How can a nanobody grip a surface where small nonpolar side chains, aromatic rings and acidic groups lie side by side? It has to cover the greasy parts without burying polar groups that have no partner. That is the problem posed by a patch of helices and loops on our target, a gamma-glutamylcyclotransferase AIG2-like domain-containing protein from Cytophaga. All structures and outcomes here are computed predictions, not measurements.

Target sequence: MHIFVYGTLKKTYKNLNAFTAVFHANTEWLCHAVVKGDMYMKDWYPALKLGGENLVFGEIYRINSPVLLETIDQYEDAITQEEYAIKLKHLDPITSDYVRRHIRIDDMECWIYEYLGEVSERMRIENGVFEMR

Starting nanobody: QVQLVESGGGLVQAGASLRLSCAASGSGVNSGRSAMGWYRQAPGKQRELVAAINAAGDLTNYADSVKGRFTISRDRAKNMVYLQMNSLKPEDTAVYYCNFAWRIRGELYESWGQGTQVTVSS

Modelled complex:
């Protein structure tokens, strides 16, 4: 299975902290990639909104361990796309910051995290490249 | 805030063993979403990763220089992380720092301990 990352899980940050270190030891870097979307700097972290005409630049990794995906969900405070759909149908409150979606990038099926909160144009990262400050 | 207290450092001869401990306490420590690990910094060097472990304890990372000699482990019920350091070398001399990392509402929270000195004499 594959994951597209666009923030602090990128290769440059592999030793930033214990979590990024765990991620990189348990994945295989495959390639650079792009998705259609808008990227924002929400305080000190990236917030991706999928769709539109702009590009977001990131990296694709192969996940070597199924438990890693659960670990990333916990770290990102994310819900699955299925849980998100159920909460919307039932009008339940959604407190998670991200939803984990499944998308196709070229010929690869990838997991990706989309931000659920509010963003503003002032927060936009226009070149679609996250860099840690 | 998560507070981290390291212990177990000291002066030993090459070839000896030490066990470092890191106790985590405070709000958020039991979130189930944290990773913990050990970094070290020798004089004049940048801080480097030694070992890291996920919340469940089943995913790890080790620096190449310590593979086969050091073992990271975690007691989640006690909020402890350990570093068993065997076959110590003078090159392992450094201040060892515990790291705790998680995110809440999209913001990265991490904590670092004050460090514990490990000195390995030849």
């Amino acid at each position: 299975m594959h994951i597209f990352v666009y923030g602090t899980l990128k290769k440059t940050y592999k030793n930033l902290n214990a979590f990024t270190a765990v991620f990189h030891a348990n994945t295989e870097w495959l390639c650079h990639a792009v998705v259609k979307g808008d990227m924002y700097m929400k305080d000190w972290y990236p917030a991706l909104k999928l769709g539109g005409e702009n590009l977001v630049f990131g990296e694709i990794y192969r996940i070597n361990s199924p438990v890693l995906l659960e670990t990333i969900d916990q770290y990102e405070d994310a819900i699955t796309q299925e849980e998100y759909a159920i909460k919307l149908k039932h009008l339940d409150p959604i407190t998670s910051d991200y939803v984990r979606r499944h998308i196709r990038i070229d010929d690869m099926e990838c997991w990706i995290y989309e931000y659920l909160g509010e963003v503003s144009e002032r927060m936009r990262i226009e070149n679609g490249v996250f860099e840690m400050r | 805030q998560v507070q981290l207290v390291e212990s177990g450092g000291g002066l030993v001869q090459a070839g000896a063993s030490l066990r470092l401990s890191c106790a985590a306490s405070g709000s958020g420590v039991n979130s189930g979403r944290s990773a913990m690990g050990w970094y070290r910094q020798a004089p004049g060097k940048q801080r480097e990763l030694v070992a890291a472990i996920n919340a469940a304890g089943d995913l790890t990372n080790y620096a190449d220089s310590v593979k086969g000699r050091f073992t990271i482990s975690r007691d989640r019920a006690k909020n402890m992380v350990y570093l068993q350091m065997n076959s110590l070398k003078p090159e392992d001399t450094a201040v060892y720092y515990c790291n705790f990392a998680w995110r809440i509402r999209g913001e990265l929270y991490e904590s670092w301990g004050q460090g514990t000195q490990v000195t390995v004499s030849s």

Residues are numbered sequentially along each chain, not by an antibody scheme. Each round makes substitutions in the current lead, the best design so far.

## Round 1

Does G32R+R103K compromise predicted binding relative to the starting design?

Result: Yes, it compromises it. In the binder's CDR1, Arg32 rests against target Gln74, which glycine only grazes. In CDR3, Lys103 preserves arginine's packing with target Tyr75 and its salt bridge to Glu76. These contacts do not explain the loss.

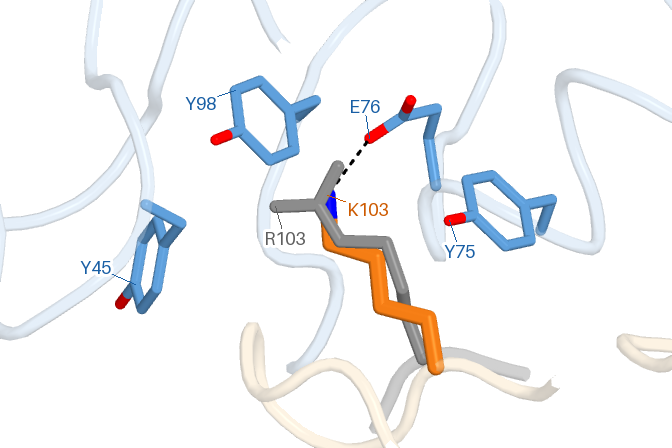
R103K near target Tyr75 and Glu76, with the old side chain gray, the new one orange and target residues blue. Only one of the repeated predictions is pictured each time, with dashes for its possible hydrogen bonds; a bond that most other predictions lack is treated as absent in the text.

## Round 2

Is the G32R+E107R variant worth pursuing for binding?

Result: Not on this lead; it is predicted to bind far worse. Beforehand, binder Gly32 and Glu107 only brush target Gln74 and Tyr45, respectively. The variant cannot be placed reliably on the target, and such light contacts offer no clear reason why.

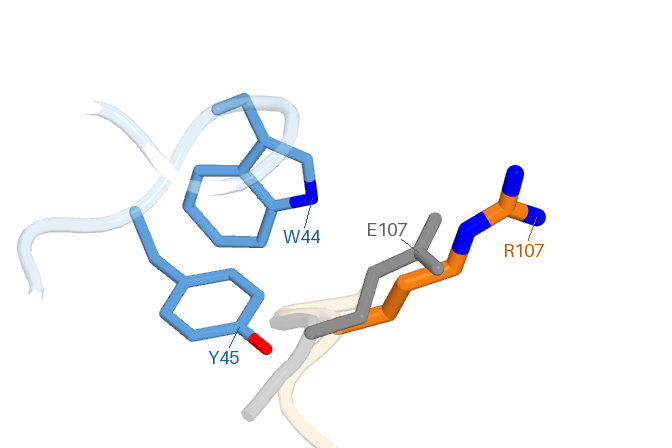
E107R beside target Trp44 and Tyr45.

## Round 3

Is the L59I+E110T variant expected to bind less well than the current lead?

Result: Yes, far less well. Binder Leu59, in CDR2, nestles among target Val22, Asn26, Val67 and Leu68, while Glu110 in CDR3 skims target Leu16 and Asn17. No dependable complex emerges afterward. Isoleucine branches nearer the backbone and may fit this mostly nonpolar patch poorly, though either substitution could be responsible.

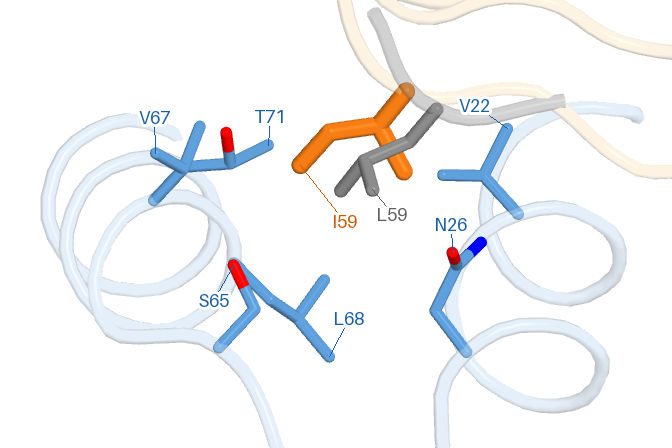
L59I among target Val22, Asn26, Val67 and Leu68.

## Round 4

Would L59A+N61L be a gain or a loss for predicted binding?

Result: A large loss. Alanine shortens the binder's reach into that same patch. Nearby in CDR2, Asn61 lies against target Ala21 and Ala25 and hydrogen-bonds to the Ala21 backbone, a bond leucine's side chain cannot make. Both changes plausibly hurt, but the variant's position is too uncertain to tell.

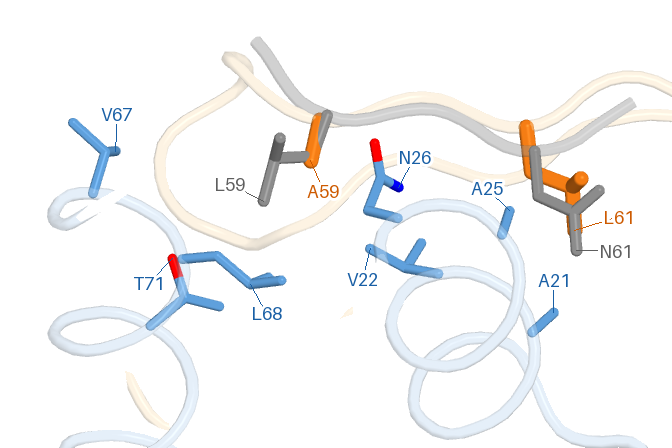
L59A+N61L with target Ala21, Val22, Ala25 and Leu68.

## Round 5

In the computational model, does M36Y+A101N tighten or loosen the complex?

Result: It loosens it greatly. Binder Met36 in CDR1 hardly meets target Ala18, and Ala101 in CDR3 sits against target Asn17. Both replacements are larger and might disturb the interface or the nanobody's own packing, but there is no trustworthy bound structure to check.

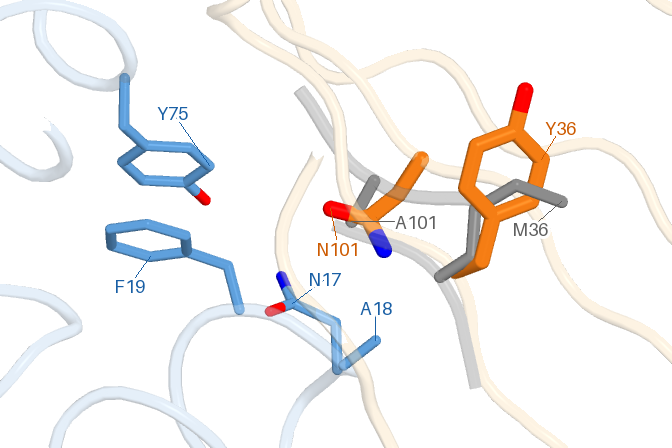
M36Y+A101N near target Asn17, Ala18 and Tyr75.

## Round 6

Is the interaction likely to be reinforced by G37N+R103Y?

Result: No, it is predicted to be severely undermined. Tyrosine cannot reproduce binder Arg103's salt bridge to target Glu76. Asparagine adds bulk at binder Gly37, which lies just within reach of target Ala18. Either could explain why the model finds no convincing fit.

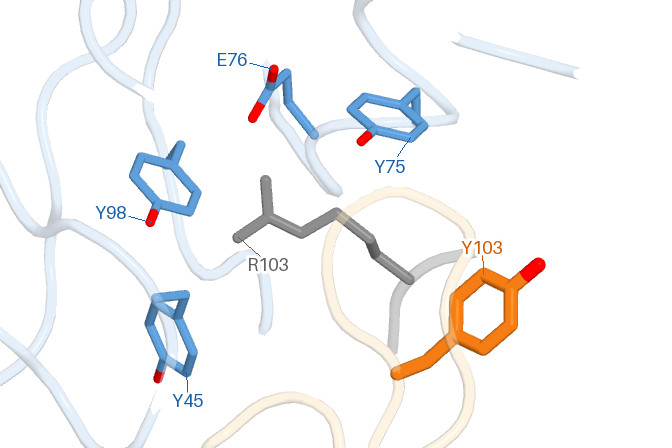
R103Y beside target Tyr45, Tyr75 and Glu76.

## Round 7

Does L59Y+A101G compromise modelled binding relative to the current lead?

Result: Yes, badly. The binder now offers a bulky ring to the patch around target Val22 and Leu68, and loses the methyl group beside target Asn17. Crowding at one site and a gap at the other are possible causes, though the new arrangement remains unresolved.

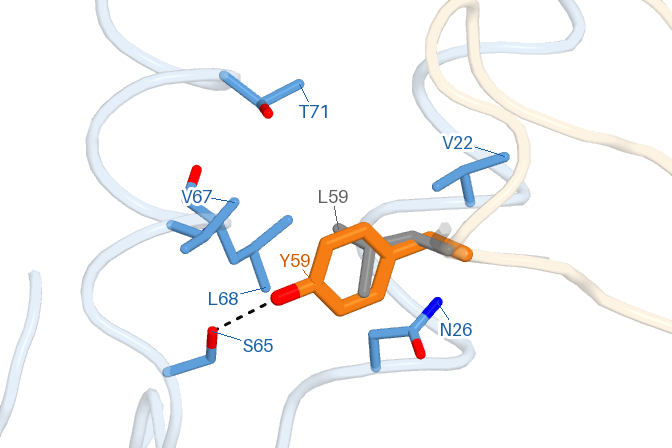
L59Y among target Val22, Val67, Leu68 and Thr71.

## Round 8

Is the A101L+R103K variant worth pursuing for binding?

Result: Yes, it is predicted to bind better and becomes the current lead. Where binder Ala101 meets only target Asn17, leucine also reaches Ala18 and Tyr75. Binder Lys103 keeps the salt bridge to target Glu76.

Neighbors adjust too. Binder Arg33 gains packing with target Tyr75, a hydrogen bond to its backbone and a salt bridge to Asp97, while binder Tyr39 loses its hold on target Asn15 and Asn17. Leucine's wider nonpolar coverage is a likely source of the gain, although it is not tested alone.

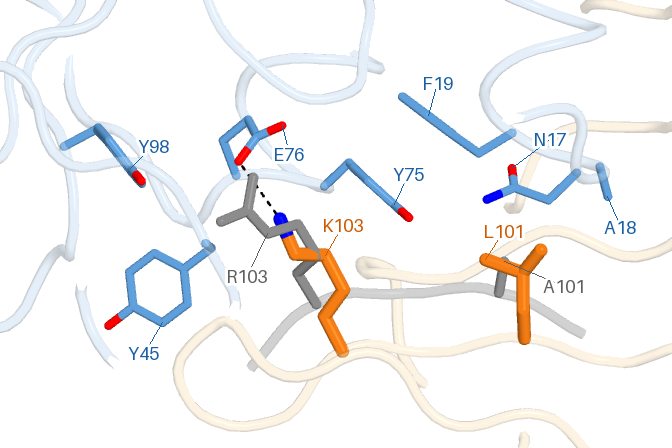
A101L+R103K with target Asn17, Ala18, Tyr75 and Glu76.

## Round 9

Is the T60A+L101D variant expected to bind less well than the current lead?

Result: Yes, less well. Binder position 60 hydrogen-bonds to target Asn26 through its backbone, so alanine retains that bond. Binder Asp101 still meets target Asn17 and hydrogen-bonds to the Ala18 backbone, but gives up leucine's packing with Ala18 and Tyr75. Binder Leu59 also slips off target Val22. The new bonding probably cannot repay the lost packing and the cost of stripping water from a charge.

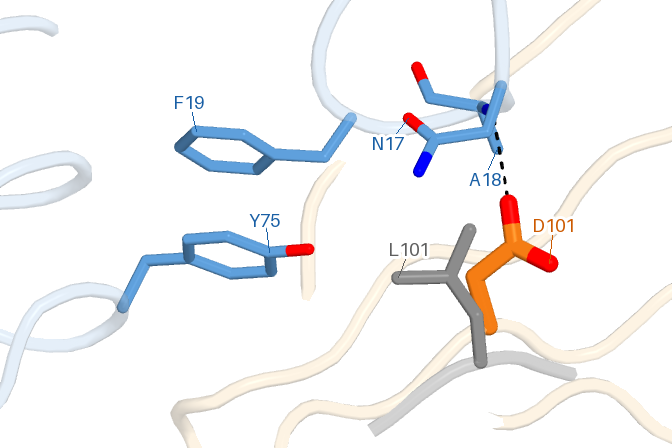
L101D near target Asn17, Ala18 and Tyr75.

## Round 10

Would G32L+N61P be a gain or a loss for predicted binding?

Result: Neither one, so the current lead stays. Binder Leu32 settles against target Gln74, and binder Pro61 adds target Val22 to its existing neighbors, Ala21 and Ala25. However, binder Leu59 and Thr60 let go of target Asn26, so gains and losses may roughly cancel.

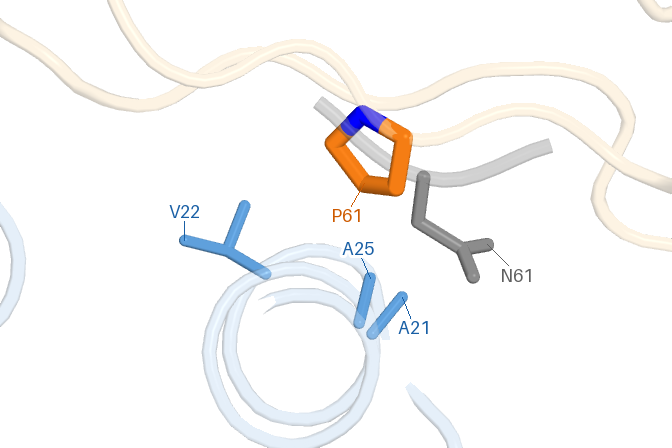
N61P beside target Ala21, Val22 and Ala25.

## Round 11

In the model, does I53V+L59S tighten or loosen the complex?

Result: It loosens it sharply. In CDR2, Ile53 has only a glancing contact with target Val22, whereas Leu59 covers the patch extending to target Val67 and Leu68. Small, polar serine seems a poor substitute there, but valine may also contribute, and the variant has no credible bound position.

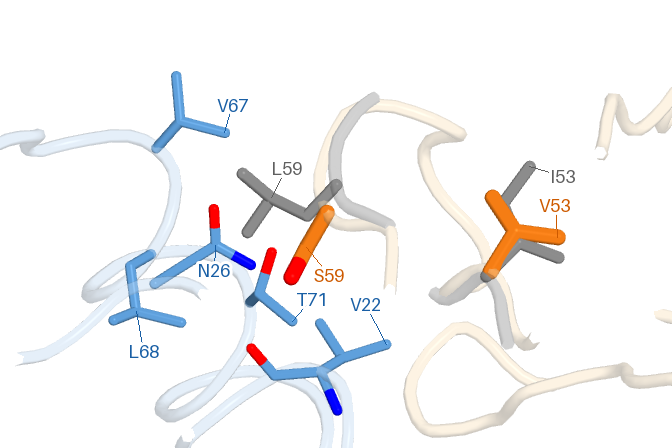
I53V+L59S overlaid on the earlier design's pose, near target Val22, Val67 and Leu68.

## Round 12

Is the interaction likely to be reinforced by G32A+G37E?

Result: No, the prediction is a steep decline. Binder Gly32 lightly touches target Gln74 and Tyr75, and binder Gly37 grazes target Ala18; the new contacts cannot be established. Both asparagine and glutamate at position 37 accompany large losses, suggesting little room there, though neither is tried alone.

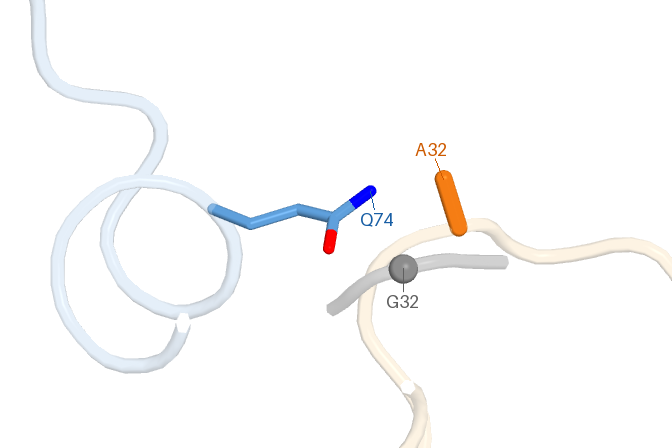
G32A overlaid on the earlier design's pose, beside target Gln74.

## Round 13

Does D58E+N99L compromise predicted binding relative to the current lead?

Result: Yes, heavily. In CDR2, the longer Glu58 makes firmer contact with target Val67. In CDR3, Leu99 scarcely reaches target Ala18, like asparagine before it. The likelier damage is indirect: binder Leu101 loses its packing with target Ala18 and Tyr75.

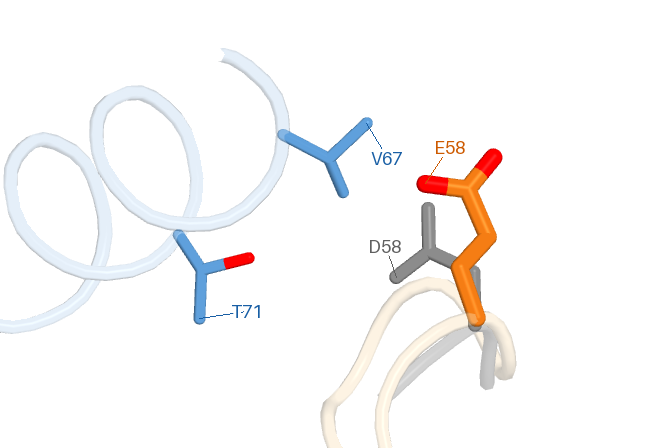
D58E near target Val67 and Thr71.

## Round 14

Is G32R+E107R worth pursuing for binding on the current lead?

Result: Yes, it is predicted to bind better, and both substitutions carry forward. Binder Arg32 turns a faint touch on target Gln74 into packing. In this background, binder Glu107 lies against target Trp44 and close to the similarly charged Asp43. Arginine keeps the ring contact and presumably relieves the repulsion.

The same pair fares far worse in round 2, before A101L+R103K, so its value depends on the surrounding sequence.

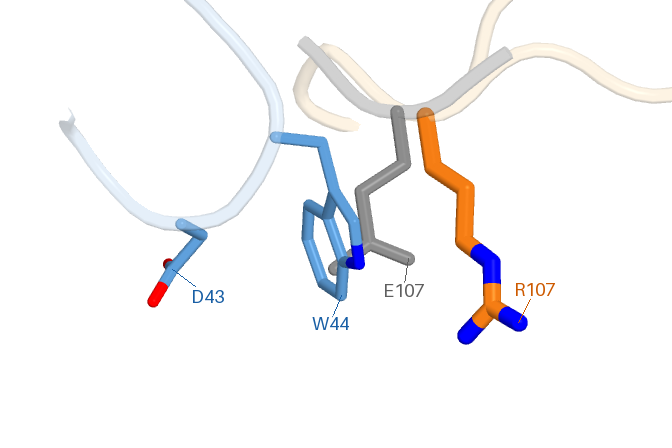
E107R beside target Asp43 and Trp44.

## Round 15

Is the D58T+I104E variant expected to bind less well than the current lead?

Result: No, about as well, and the lead is retained. Binder position 58 stays at the fringe of target Val67, with threonine also brushing Thr71. Neither residue at binder position 104 holds a lasting target contact, which fits the neutral outcome.

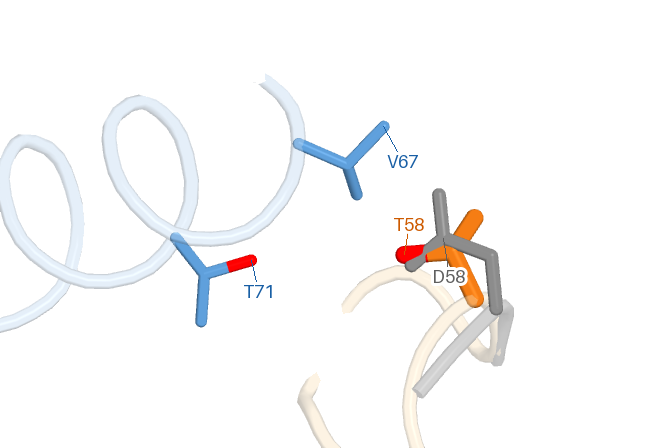
D58T near target Val67 and Thr71.

## Round 16

Would V29A+R105G be a gain or a loss for predicted binding?

Result: Neither one, and the pair is not kept. Binder position 29 has no stable target contact before or after, and binder Arg105 gives up only slight contacts with target Trp44 and Tyr45. Binder Arg32 also leaves target Gln74 at no evident cost, hinting that this packing matters little.

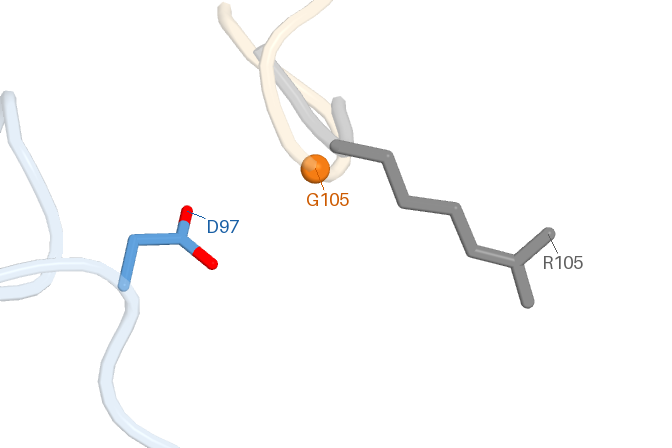
R105G near target Asp97.

## What the predictions favor

The best design comes from round 14. It carries G32R+A101L+R103K+E107R and is predicted to bind far better than the start, with a confidently modelled interface.

Final sequence: QVQLVESGGGLVQAGASLRLSCAASGSGVNSRRSAMGWYRQAPGKQRELVAAINAAGDLTNYADSVKGRFTISRDRAKNMVYLQMNSLKPEDTAVYYCNFLWKIRGRLYESWGQGTQVTVSS

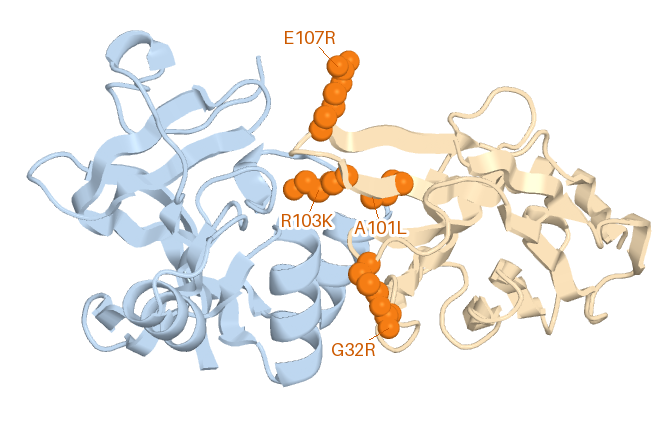
The final complex, with the target pale blue, the binder pale orange and side chains that differ from the start as orange spheres.

The predictions favor two nonpolar anchors on the binder: Leu59 against target Val22, Val67 and Leu68, and Leu101 against target Asn17, Ala18 and Tyr75. Small binder residues Ala35 and Ala52 also cover target Ala18. Hydrogen bonds link binder Arg33, Asn54 and the Thr60 backbone to target Tyr75, Thr71 and Asn26, respectively.

Near the target's acidic groups, they favor positive side chains in CDR3: lysine or arginine at 103 for target Glu76 and, in the final background, arginine at 107 beside target Trp44.

They disfavor replacing binder Leu59, enlarging Gly37, removing the charge at 103, putting a tiny or polar residue at 101, or disturbing Leu101 indirectly. Because every substitution comes paired with another, these single-position preferences remain inferences.